Q: The target is a CheW-like domain-containing protein from Pseudomonadota.

Target sequence: MNDANRAAIAMQALILDLGGEIFAIDAAQVREILDEVPITQVPNARPFVDGLINVRGRVVPLADLRVAFGMTRTATDEDSRIVVIEIELGGESSIVAIYADRVYDVTDIETASIEEAPKVGMRWRSEYVRGISRRGESFVIIPNLERIFVEEGDLEPVPQKAEA

Starting nanobody sequence: EVQLVESGGRLVRTGGSLRLSCAASGRISSIRAVGWFRQAPGKEREVVAAISWNLDLTWHADFVKGRFTISRDNAKNTVYLQMNSLKPEDTAVYYCAASGGYSREEEAFGYWGQGTQVTVSS

Modelled complex:
Amino acid sequence: MNDANRAAIAMQALILDLGGEIFAIDAAQVREILDEVPITQVPNARPFVDGLINVRGRVVPLADLRVAFGMTRTATDEDSRIVVIEIELGGESSIVAIYADRVYDVTDIETASIEEAPKVGMRWRSEYVRGISRRGESFVIIPNLERIFVEEGDLEPVPQKAEA
Amino acid sequence: EVQLVESGGRLVRTGGSLRLSCAASGRISSIRAVGWFRQAPGKEREVVAAISWNLDLTWHADFVKGRFTISRDNAKNTVYLQMNSLKPEDTAVYYCAASGGYSREEEAFGYWGQGTQVTVSS
């Protein structure tokens, strides 16, 4: 029996809008959901990284998946959210943040319904998509967050609040 | 501006069940999330579960997964913690707390109840 027992049944996913497309993030990775906060620009940061944000004294890099997926960035509004997540980078747990145009809700996505992303005709690298799931006439995109952060960002993860 | 009142804590036997309630009053519109926390004597307070006020987003700590369930009743401005299969190590003071944004992080919670004691006997 592999360790994907829970994932073999269903993924509880946070559904969000980014660039007009629907994305699903594993809800287990979500630490916080914030309204718009001030962003501190980092000189010479890669386009993927919007900058740094301050989450109650912790410095967290804010990334924009729209860059990785070749999307146009639009101005933020009252629906915009910042989603603070925990991901594994190089075998270490890291706290990072991503931008969302809107956060909708949480739903279960059956693992059996997840299909491989098409390899042809996509404007983005297929390795950035863990899979897709059909929702009526639309698709829900399940990003490979760890892969995206490795490839698009030379992000040095901010150490988690030390055992301090 | 936000007040939280826990209730339901009491003595129960190992294997028993208990439901805690957290009633919110005051400036309810400022609440985006509620968390349950617990603190056993001599230990640090730890997050048990969290729920979004306006999304179907819930989370449970691994040490209670499958045994505890957080839920809410928006009509009563109340959040619950259903505790099943209780163990002696679940003995603690349980606190509910509220935040202006969804979080699992204790530091994000600015409003706290007084706590309710849960004691699980062998």

A: All the structures and outcomes here are computed, not measured, with each design judged on its predicted interface.

Q: What does L57W do to the nanobody?

A: L57W makes it a poorer predicted binder. The binder's L57, in CDR2, rests against target V106, and with tryptophan there the nanobody cannot be placed reliably. The large ring may be too bulky for the spot that leucine fills. The starting design remains the baseline.

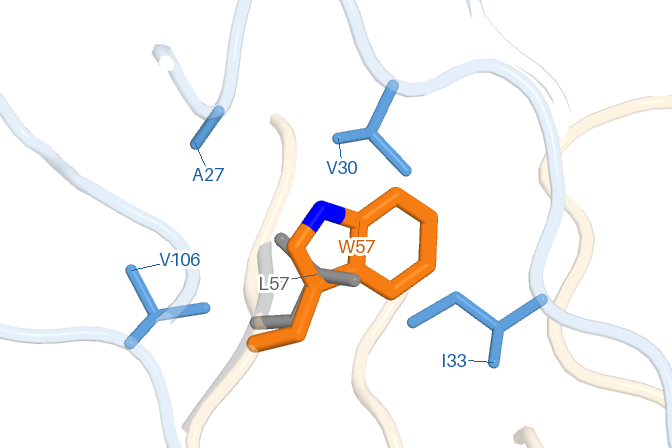
L57W is shown near target A27, V30, I33 and V106, with the old side chain gray, the new one orange and the target residues blue. The close-ups each come from a single predicted structure, whose polar contacts are dashed; the text goes by what most predictions agree on, which may be fewer bonds.

Q: How about D56S together with Y102F?

A: The pair is predicted to bind far better. Binder D56 holds a negative charge close to target D105, whereas serine hydrogen bonds to that residue through both backbone and side chain. In CDR3, F102 keeps the tyrosine's packing against target V30 and I33 and its backbone hydrogen bond with I33, though both it and binder E105 stop packing against target E32. Relief of charge repulsion is a plausible explanation, but this step does not separate the two changes. Both enter the baseline.

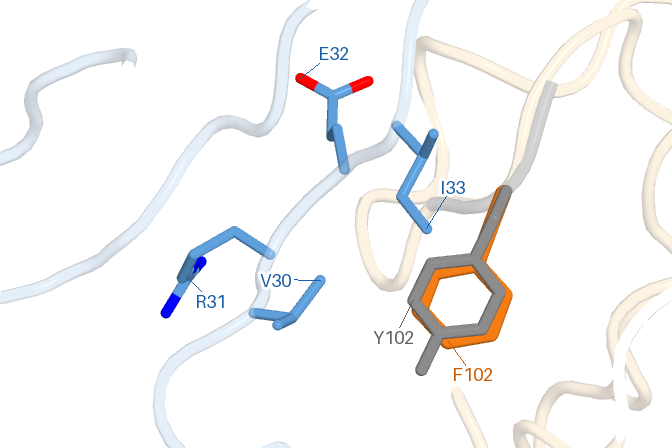
Y102F is shown beside target V30, R31, E32 and I33.

Q: What happens with S56K and A108E?

A: This variant ranks far lower, and neither change is kept. In the baseline, S56 bonds to target D105 and A108 lies against target R56. The new charges look complementary to those partners, yet no dependable binding arrangement emerges. The longer side chains may simply not fit.

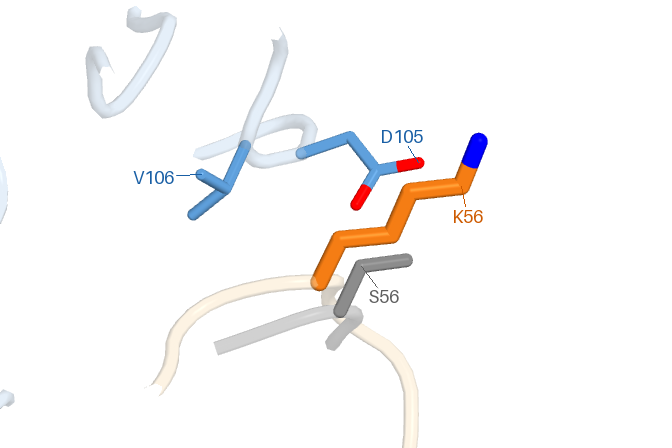
S56K is shown with target D105 and V106.

Q: And L57Y?

A: L57Y is predicted to be very harmful. Leucine's contact with target V106 gives way to a complex too uncertain to interpret. Taken with the tryptophan result, this suggests that the site accommodates large aromatic rings poorly. Leucine stays.

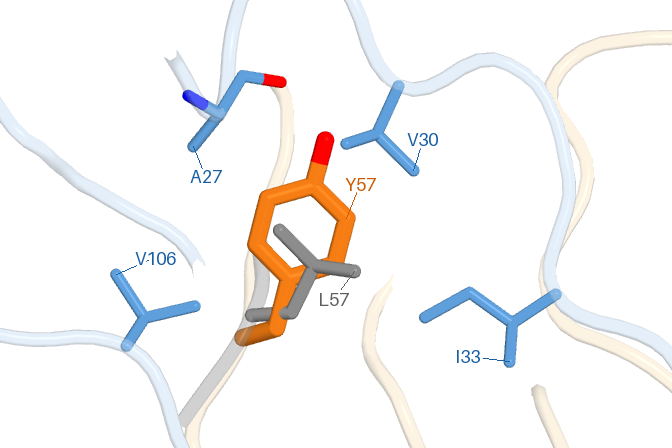
L57Y is overlaid on the earlier design's pose, near target A27, V30, I33 and V106.

Q: What comes of combining S103I and A108L?

A: The modelled interaction gets much weaker, so the baseline holds. Binder S103 sits against target E32 and hydrogen bonds to it, while A108 touches target R56. The variant has no trustworthy pose. Isoleucine lacks serine's hydroxyl, and both changes put greasy bulk beside charged residues, so either could be responsible.

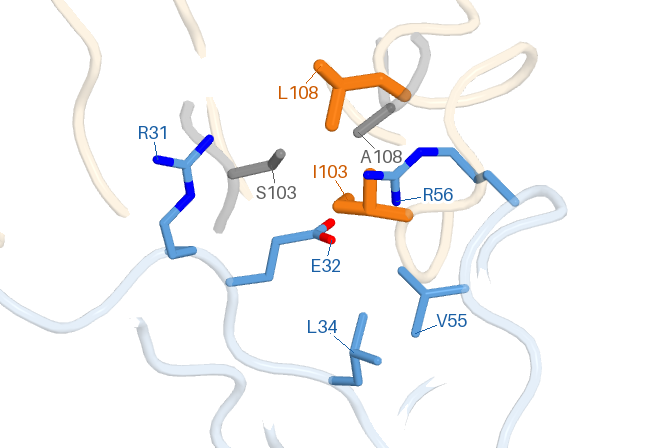
S103I and A108L are overlaid on the earlier design's pose, with target R31, E32, L34, V55 and R56.

Q: What about F102Y with E105D?

A: Together they give a better predicted binder, which becomes the baseline. The restored tyrosine lies along target R31, E32 and I33 and keeps the backbone bond with I33. At binder position 105, the shorter acid switches its salt bridge from target R31 to target R56. Meanwhile, binder S103 loses its hydrogen bond to target E32. The gain could come from the new charge pairing, the tyrosine's packing or both.

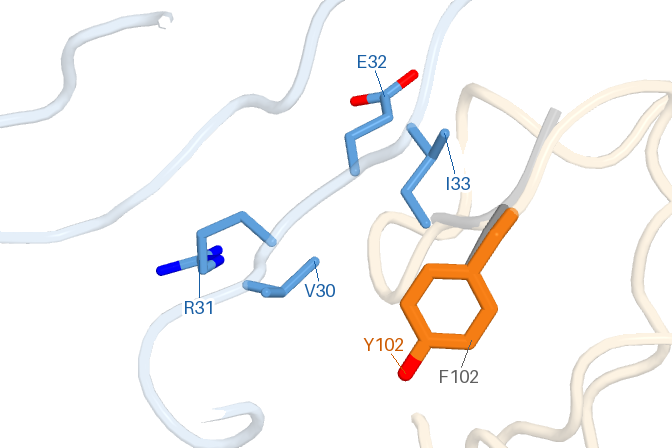
F102Y is shown alongside target V30, R31, E32 and I33.

Q: How do L57I and R104S fare?

A: The design is predicted to bind worse, and both changes are dropped. Although binder R104 lies near a like charge, target R31, it packs against that residue, pairs backbones with it, and hydrogen bonds to the backbone of target A28 and V30. The variant docks differently: S104 only grazes target R135, and I57 leaves target V106 for W124, I132, F139 and I141. Losing the arginine's bonds may release the original pose, though its role is not isolated.

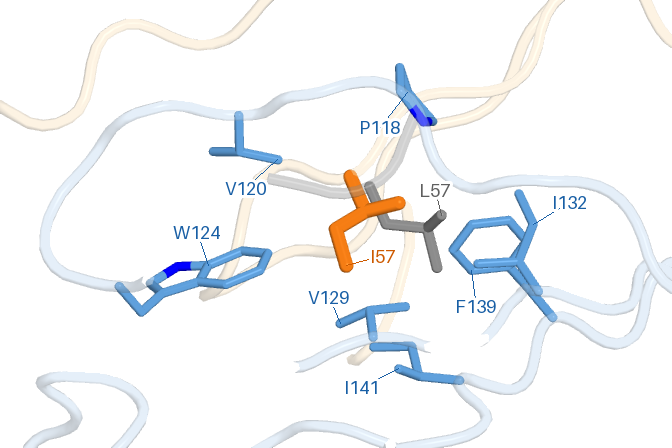
L57I is shown with the old binder overlaid on the new pose, among target residues including W124, I132, F139 and I141.

Q: Suppose the changes are L55Y and Y102W?

A: That combination ranks lower and is set aside. Binder L55 makes only glancing contact, while Y55 packs against target I33 and V103, hydrogen bonds to R81 and pairs backbones with V106. Binder W102 keeps the contacts with target E32 and I33 but loses R31. With so much gained at position 55, the contacts do not readily explain the result.

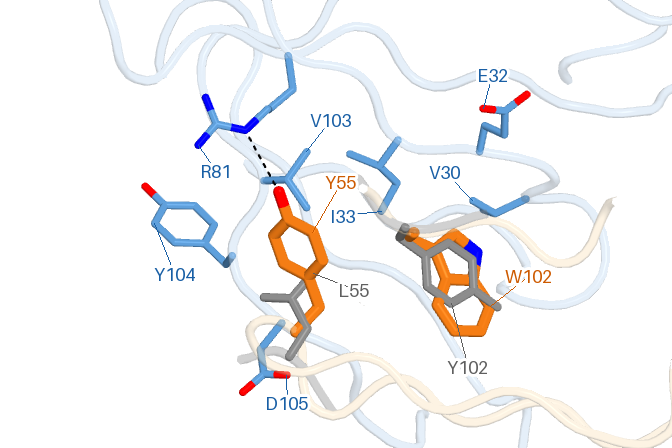
Y102W and L55Y are shown with target V30, E32, I33, R81, V103, Y104 and D105.

Q: What does S56G do alone?

A: It yields a much poorer predicted binder. Both of serine's hydrogen bonds to target D105 disappear, the glycine merely brushes target V106, and the pose shifts. Since even the backbone bond goes, glycine's flexibility may let the loop slip out of position. Serine is retained.

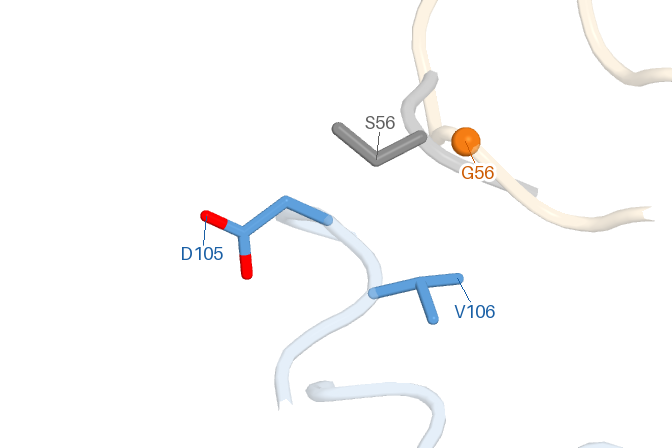
S56G is shown next to target D105 and V106.

Q: And Y102V?

A: With Y102V, the modelled interaction gets weaker. Valine preserves the backbone bond and packing with target I33, but lacks the ring's contacts with R31 and E32. Binder W59 gains a hydrogen bond to the backbone of target V30, apparently too little to make up for the lost coverage. The baseline keeps tyrosine.

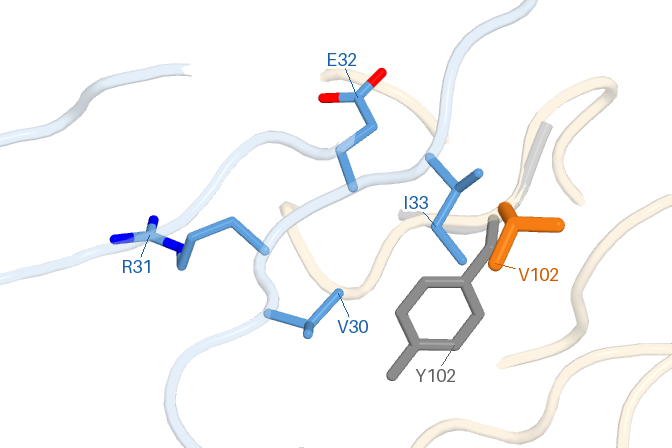
Y102V is shown against target V30, R31, E32 and I33.

Q: How does S56N compare?

A: S56N is predicted to be harmless, ranking about level with the baseline, which keeps serine. Asparagine holds the backbone hydrogen bond to target D105 without the side-chain one. Set beside the glycine result, this suggests that the backbone bond matters more.

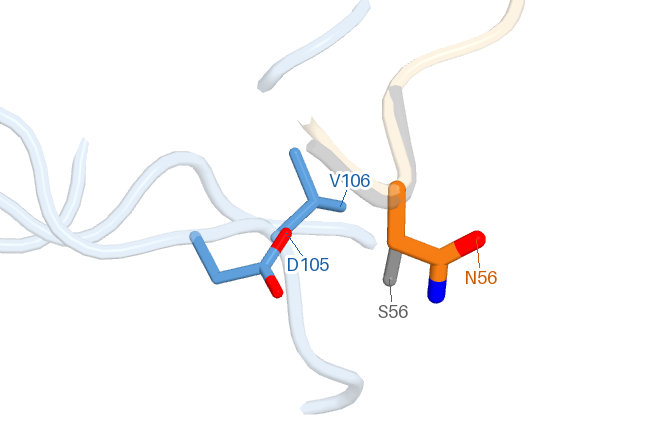
S56N is shown near target D105 and V106.

Q: What follows from Y102M plus R104M?

A: The nanobody is predicted to bind far worse, so neither is adopted. Binder Y102 and R104 both pair with the target's backbone, at I33 and R31 respectively, and the double methionine variant finds no reliable placement. Methionine offers neither a flat ring nor arginine's hydrogen bond donors, which may be what keeps this stretch of CDR3 aligned.

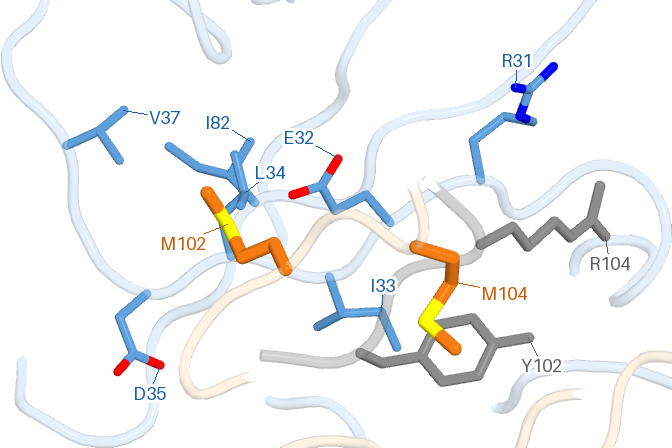
R104M and Y102M are overlaid on the earlier design's pose, near target residues including R31, E32, I33 and L34.

Q: What is the effect of S56F with A108I?

A: The pair ranks far below the baseline and is discarded. The small residues they replace meet target D105 and R56 respectively, but the variant's position is too uncertain to assign contacts. Bulky hydrophobic groups may crowd either of these polar sites.

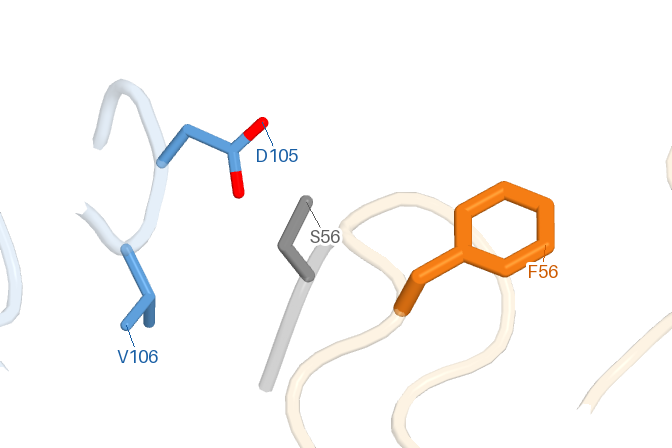
S56F is overlaid on the earlier design's pose, beside target D105 and V106.

Q: And A33G with A108Y?

A: These changes are predicted to be very harmful, and both alanines stay. Where binder A108 touches only target R56, tyrosine also reaches E32, L34 and V55 and hydrogen bonds to the R56 backbone. Binder L55 gains packing with target V103, and S103 trades packing for a hydrogen bond at target E32. However, binder R104 loses its backbone pairing with target R31. Binder position 33, in CDR1, has no consistent target contact before or after. The tyrosine may displace CDR3, or the glycine may loosen the nanobody's own structure.

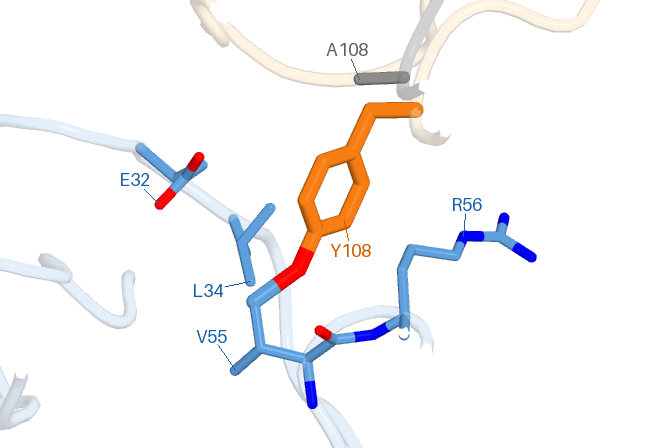
A108Y is shown with target E32, L34, V55 and R56.

Q: What does G101H do?

A: The modelled interaction gets stronger, and G101H joins the baseline. Glycine only skims target I33, whereas histidine packs against E32, I33 and L34 and hydrogen bonds to E32. Binder S103 also regains its hydrogen bond to target E32, while S56 loses its side-chain bond to target D105. A ring with polar nitrogens seems well suited to a strand that mixes acidic and hydrophobic residues.

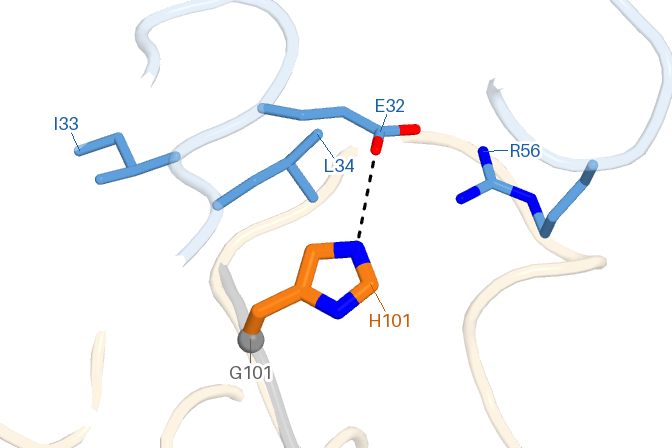
G101H is shown beside target E32, I33, L34 and R56.

Q: Which design ranks highest overall?

A: The one carrying D56S, G101H and E105D, with position 102 back at its original tyrosine. It is predicted to bind far better than the start, and its interface is modelled with confidence.

Final sequence: EVQLVESGGRLVRTGGSLRLSCAASGRISSIRAVGWFRQAPGKEREVVAAISWNLSLTWHADFVKGRFTISRDNAKNTVYLQMNSLKPEDTAVYYCAASGHYSRDEEAFGYWGQGTQVTVSS

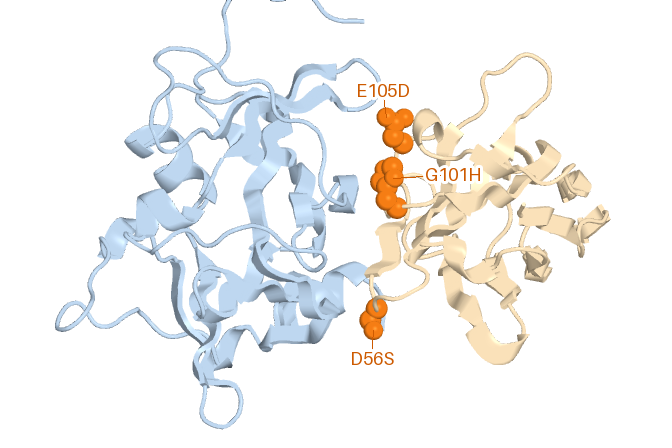
The whole final complex is shown with the target pale blue, the binder pale orange and the side chains that differ from the start as orange spheres.

Q: What does this target want from a binder?

A: The predictions favor a CDR3 that runs along the target strand from R31 to L34, held by the backbone bonds of binder Y102 and R104. They favor histidine at 101 and serine at 103 to hydrogen bond with target E32, tyrosine over valine at 102 for broader packing, and arginine at 104 to reach the target's backbone at A28 and V30. In the best design, binder D105 forms a salt bridge with target R56, and a small A108 rests against the same residue.

In CDR2, they favor a small, neutral, polar residue at 56, serine or asparagine, that keeps the backbone bond to target D105. Leucines at 55 and 57 flank it, against target D105 and V106.

They disfavor glycine at 56, large aromatics at 57, and probably an acid facing target D105. Every variant that enlarges binder A108 or replaces R104 also ranks lower, though always alongside another change. Extra contacts alone do not ensure a better predicted binder, and they seem most useful when the existing backbone pairing survives.